Substitutions in a nanobody against a probable Fe(2+)-trafficking protein

The target was the probable Fe(2+)-trafficking protein of Stutzerimonas stutzeri: MTRTVNCRKYNQELPGLERPPFPGQKGEDIYNNISRQAWDDWQKHQTMLINERRLNMMNAEDRKFLQGEMDKFFSGEDYAKAEGYVPPSE

The starting binder was a nanobody of 118 residues: QVQLVESGGGMVQPGGSLRLSCAASGFKLSDSFNSWVRRAPGKGPEWVSTIGHNDKLINYADSVKGRFTISRDNAKNTLYLQMNSLKPEDTALYYCAAVLLFSELPHWGQGTQVTVSS

Backbone model:
């Protein structure tokens, strides 16, 4: 039915992505080790960070910040949160 | 071979409208963050707008909010910028760019000229 992975974030077998979210070694790592649920949760968190911190994706320093936050998010470490941000209803 | 090609620029009177297009080949725009950046005469690059992997991430520079709309057609692999209520200060060479979060450098197009004058 749906392929599953042993999700690194939630430490259980969960449905995985249908393809790597982007090319390269990091994209393959996510494809093999991160569930669709965890990826979708990161997408929501990434959107919150960009909007609340007014990040510019054309800025290399801002990209490095997000790269670090993604690694923390999937590892279960403390990660940056936008103060006062309320996620929109899905 | 990665390529971005802008089109749709031209001359228009103040208050007019233009729609810019950016056709991508060699990669999917939806796998990256896609931006419009402009360079006015005698000035450095100015970020205009960004659309993310999905349409829930859309941001604009304050100078264009309410007048410009970024969009993407994933089936055509094409990025758009609808520019309304154009002002002389919008005169610039408009570039599209695509960047993956883990790429060192963005991919850039060659630019399309927009001139707003009486």
């Amino acid at each position: 039915m749906t392929r599953t992975v042993n999700c690194r974030k939630y430490n259980q077998e969960l449905p995985g992505l249908e393809r790597p979210p982007f090319p390269g070694q990091k994209g393959e790592d996510i494809y093999n080790n991160i569930s669709r649920q965890a990826w979708d949760d990161w997408q929501k968190h990434q959107t919150m960070l960009i909007n609340e911190r007014r990040l510019n994706m054309m800025n290399a320093e801002d990209r490095k910040f997000l790269q670090g936050e993604m690694d923390k998010f999937f590892s279960g470490e403390d990660y940056a949160k936008a103060e006062g941000y309320v996620p929109p209803s899905e | 071979q990665v390529q971005l090609v802008e089109s749709g620029g031209g001359m228009v009177q103040p208050g007019g409208s233009l729609r810019l297009s950016c056709a991508a080949s060699g990669f999917k725009l939806s796998d990256s963050f896609n931006s419009w950046v402009r360079r006015a005469p005698g000035k450095g690059p100015e970020w205009v707008s960004t659309i993310g992997h999905n349409d829930k991430l859309i941001n604009y520079a304050d100078s264009v909010k309410g007048r410009f709309t970024i969009s993407r057609d994933n089936a055509k692999n094409t990025l758009y910028l609808q520019m309304n209520s154009l002002k002389p200060e919008d005169t610039a060479l408009y570039y599209c760019a695509a960047v993956l979060l883990f790429s060192e450098l963005p991919h850039w197009g060659q630019g399309t000229q927009v001139t707003v004058s009486s």

The site consisted of target helices and neighbouring loops. With residues numbered sequentially along each chain, not by an antibody scheme, the binder's CDR3 placed L101 against target R63, L66 and Q67, and F102 against target F22, K26, Q67 and M70. In CDR1, F33 rested on target Q46, I50 and M57, while D31 formed a salt bridge with target R19. CDR2 reached target I50 and N51, and binder S35, A97, P106 and W108 gathered around target M58.

Each candidate was compared with the template, meaning the best design up to that point. However plausible they look, all structures and binding effects here were computed, not measured.

The first candidate, P106S, came out behind the starting design in the prediction. The proline in CDR3 had lain against target M58. Serine is more polar and leaves the backbone freer, either of which could have mattered, but the complex could not be modelled reliably enough to tell.

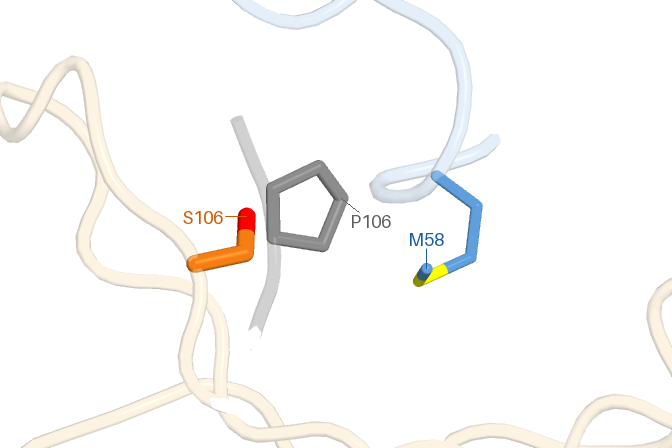
P106S beside target M58, with the old side chain in gray, the new one in orange and the target in blue. The close-ups each come from a single predicted structure, whose polar contacts are dashed; the discussion ignores those that don't recur across predictions.

With S103E, also in CDR3, predicted affinity was higher, and this candidate became the template. Both serine and glutamate only grazed target R63, although binder V99 gained a contact with target M58. An acid near an arginine may have been electrostatically favourable, but no salt bridge appeared to support that reading.

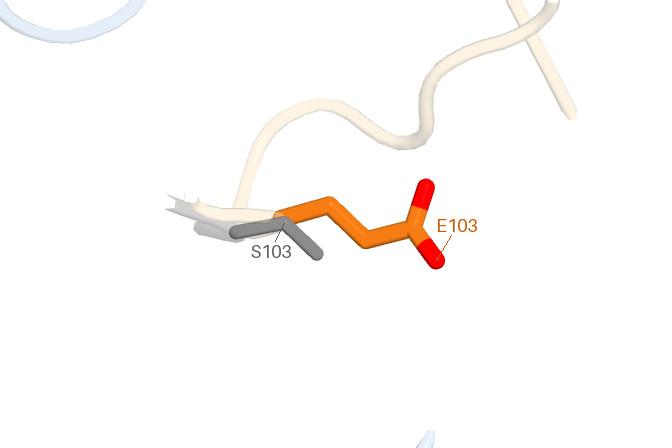
S103E, with no target residue near enough to be drawn.

L57D lowered predicted affinity. The leucine in CDR2 had leaned on target I50, and aspartate kept that contact while adding hydrogen bonds to target Q46 and T47. Those bonds may not have repaid the cost of stripping water from a charged group beside a hydrophobic side chain.

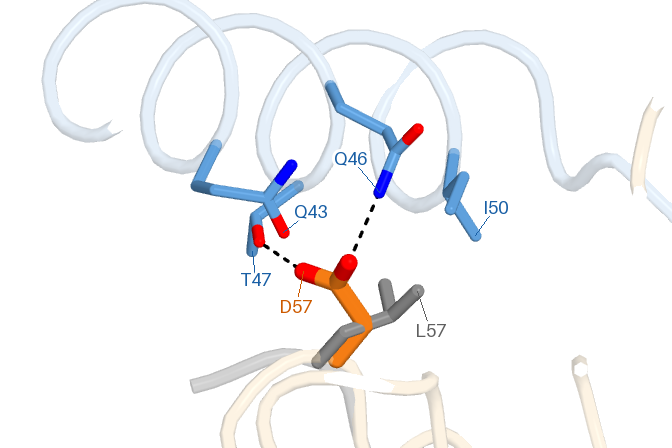
L57D with target Q43, Q46, T47 and I50, the old binder superimposed on the new pose.

L57N, at the same position, also finished behind in the prediction. Asparagine touched target T47 and I50 and hydrogen-bonded to T47, while binder A97 lost contact with target M58. Since a neutral amide fell short too, charge could hardly be the whole explanation. More likely, target I50 was better matched by a nonpolar partner.

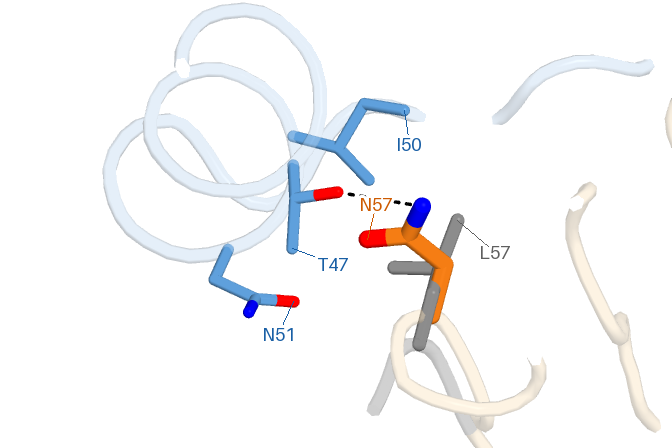
L57N with target T47, I50 and N51.

Predicted affinity was far lower with F33I. In the template, this CDR1 ring had covered target I50 and M57. The candidate gave no dependable binding geometry, so its contacts could not be compared. Isoleucine is hydrophobic as well, which suggested that the reach or flat face of the ring mattered here.

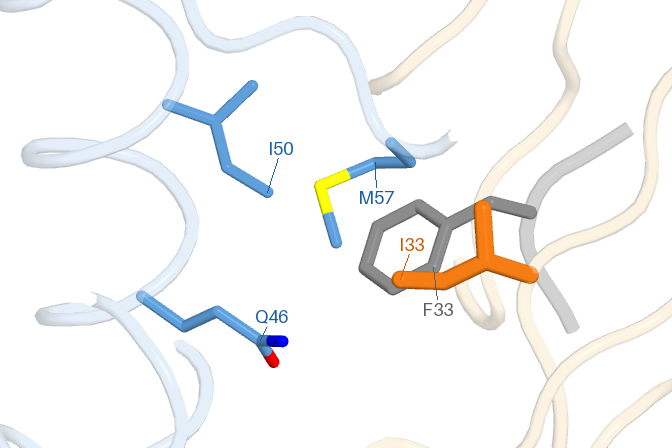
F33I with target Q46, I50 and M57.

K28D left the prediction about level, and the template stayed. The CDR1 lysine had held its positive charge close to target R19. Aspartate removed that apparent repulsion but formed no stable contact of its own, perhaps because an exposed charge here interacted mostly with water.

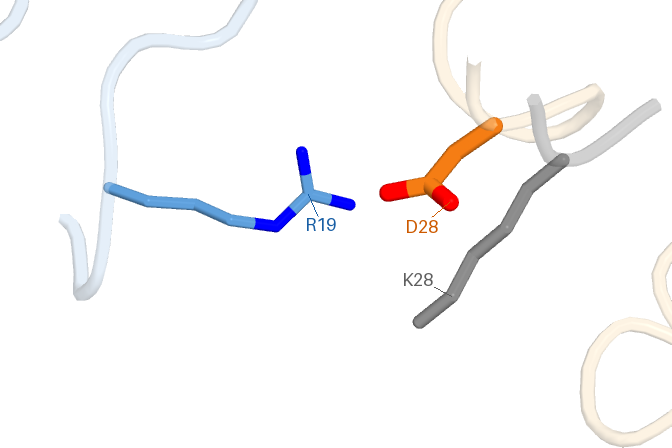
K28D with target R19.

H53Q came out ahead in the prediction and joined S103E in the template. The histidine in CDR2 had only brushed target Q43, whereas glutamine hydrogen-bonded to target Q43 and Q46. A flexible amide that can both donate and accept hydrogen bonds plausibly suited this polar stretch of helix better than a rigid ring.

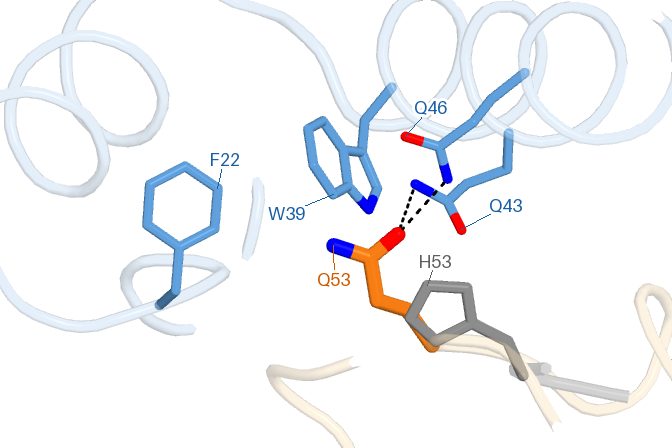
H53Q with target F22, W39, Q43 and Q46.

For L105E, predicted affinity was essentially unchanged, and the substitution was not kept. Neither side chain at this CDR3 position made more than glancing contact with target R63. Elsewhere, binder V99 and W108 gained contacts with target M57 and M58 respectively, while binder E103 lost a backbone hydrogen bond it had by then formed with target R63. These shifts may have cancelled out.

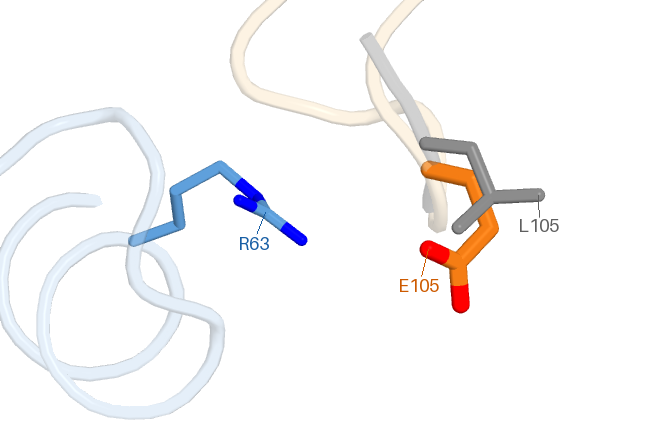
L105E with target R63.

L101W fell far behind in the prediction. Leucine had fitted against target R63, L66 and Q67, with a backbone hydrogen bond to Q67. Tryptophan lacked that bond and lay against target F22, Q67 and M70 instead. Binder F102 lost target F22, binder V99 lost target M58, and the bond from binder Q53 to target Q46 disappeared. The large indole seemed to intrude on its neighbour's place and unsettle the wider interface.

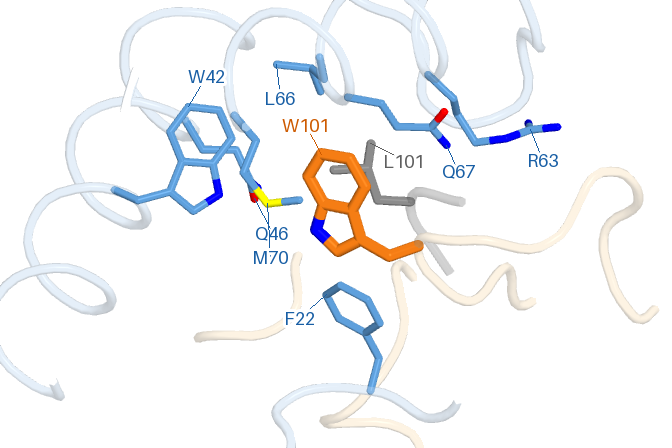
L101W with target F22, W42, Q46, R63, L66, Q67 and M70.

P106L gave a much lower predicted affinity. Leucine retained the proline's contact with target M58, and binder framework residues V37 and W108 joined it there. However, binder E103 and E104 both lost backbone hydrogen bonds to target R63. Taken with the serine result, this suggested that proline helped shape CDR3 in a way that extra packing could not replace.

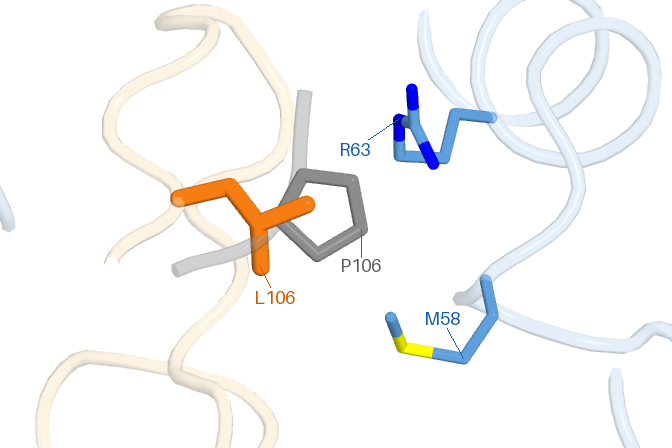
P106L with target M58 and R63.

L100G raised predicted affinity and was carried forward with S103E and H53Q. The leucine had touched target P23, while glycine merely skimmed target R63. At target M58, binder W108 gained a contact and binder V99 lost one. These contacts did not explain the gain, though glycine may have relieved crowding or backbone strain in CDR3.

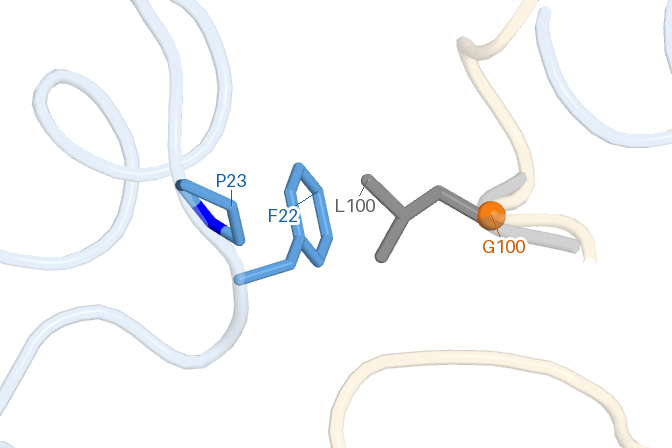
L100G with target F22 and P23.

The candidate carrying F102N trailed this template in the prediction. Phenylalanine had spanned target F22, K26, Q67 and M70. Asparagine still met K26 and hydrogen-bonded to Q67, but no longer reached F22 or M70. Binder L101 picked up target M70, apparently without making up for the loss of an aromatic ring on this largely nonpolar patch.

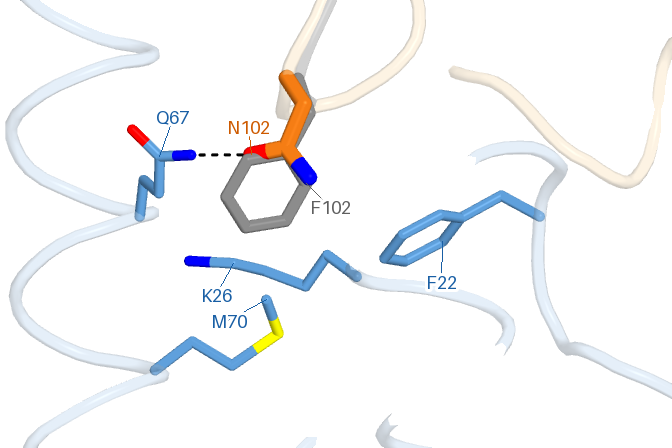
F102N with target F22, K26, Q67 and M70.

K28L made no appreciable difference to predicted affinity and was not retained. In this template, lysine lay against target R19 despite their like charges, and leucine hardly reached it. With basic, acidic and nonpolar residues faring alike, the position appeared to contribute little.

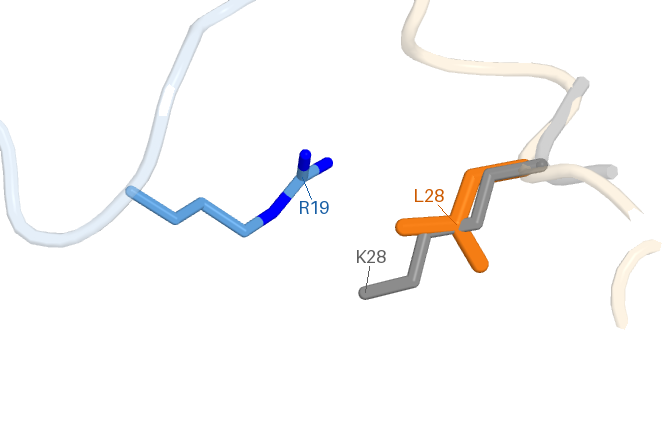
K28L with target R19.

With P106I, predicted affinity was lower. Isoleucine sat against target R63, whereas proline had met target M58, and the loop's contacts rearranged. Binder V99 gained target M58, binder L105 gained target F22, and binder E103 formed a salt bridge with target R63. In exchange, that arginine lost its packing with binder V99 and L101 and its backbone hydrogen bond with binder E104. This again fitted a role for proline in setting the loop's conformation.

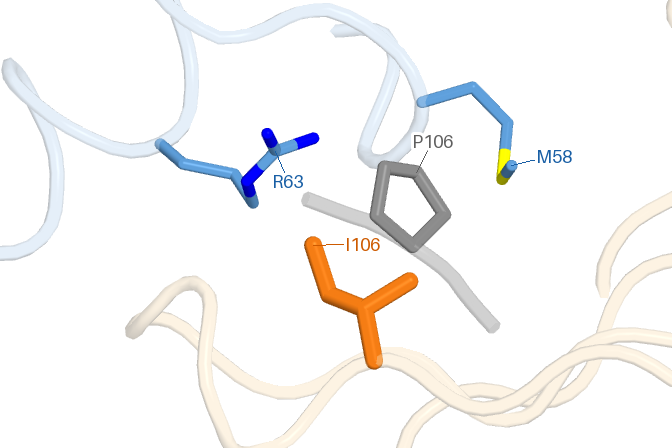
P106I with target M58 and R63.

V99E came out far behind in the prediction. The CDR3 valine had rested against target R63, and no trustworthy pose emerged with glutamate. Although an acid might seem a natural partner for arginine, the position probably called for a compact nonpolar group, with too little room or water for a carboxylate.

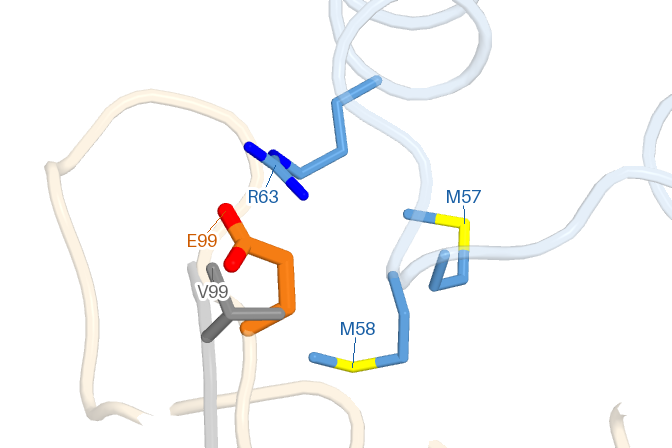
V99E with target M57, M58 and R63.

L101W, now made on the template containing G100, again gave a far lower predicted affinity. This time tryptophan preserved the backbone hydrogen bond to target Q67 and touched target F22, W42, Q46, L66, Q67 and M70, giving up leucine's contact with R63. Binder L57 gained target Q46, but binder F33 lost target I50. In both settings, accommodating the indole seemed to cost packing elsewhere.

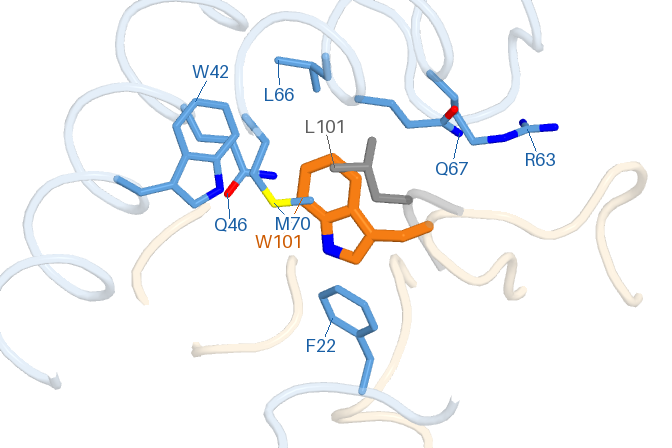
L101W with target F22, W42, Q46, R63, L66, Q67 and M70.

N54Y placed behind the template in the prediction. The CDR2 asparagine had hydrogen-bonded to target Q43, and tyrosine exchanged that bond for contact with target W39. The small polar interaction was apparently worth more here than the aromatic one.

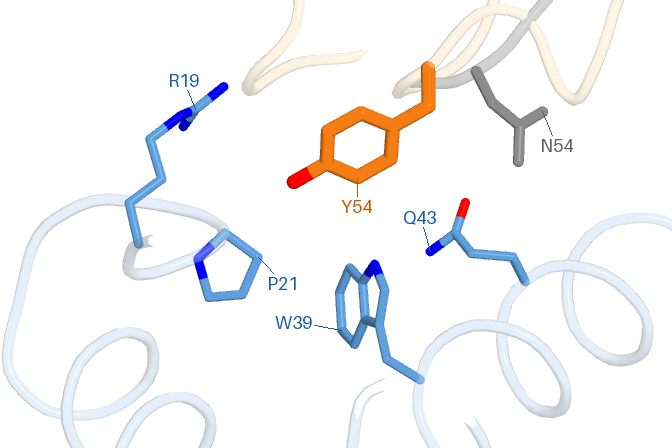
N54Y with target R19, P21, W39 and Q43.

The best design overall was H53Q+L100G+S103E: QVQLVESGGGMVQPGGSLRLSCAASGFKLSDSFNSWVRRAPGKGPEWVSTIGQNDKLINYADSVKGRFTISRDNAKNTLYLQMNSLKPEDTALYYCAAVGLFEELPHWGQGTQVTVSS

It came out far ahead of the start in the prediction, although its interface was modelled with only moderate confidence. In that model, binder Q53 hydrogen-bonded to the backbone of target P21 instead of target Q43 and Q46, so its exact partner remained uncertain.

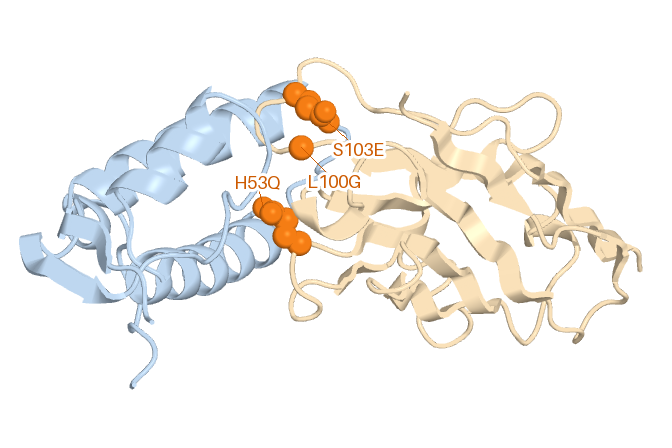
The whole final complex, with the target in pale blue, the binder in pale orange and the side chains that differ from the start as orange spheres.

Against this target, the predictions favoured a closely fitted hydrophobic core. On the binder, that meant aromatic F33 over target I50 and M57, aromatic F102 against target F22 and M70, medium-sized L101 by target L66 and Q67, compact V99 by target R63, and nonpolar L57 on target I50. CDR3 did best with proline at 106, beside target M58, and glycine at 100. Around this core, the predictions preferred amides at binder positions 53 and 54 and glutamate at 103, while positions 28 and 105 were indifferent to the substitutions tried. They argued against putting polar residues on the hydrophobic contacts, trading the ring at 33 for isoleucine, replacing P106, or introducing large aromatics at 54 and 101, even where the new side chain added contacts.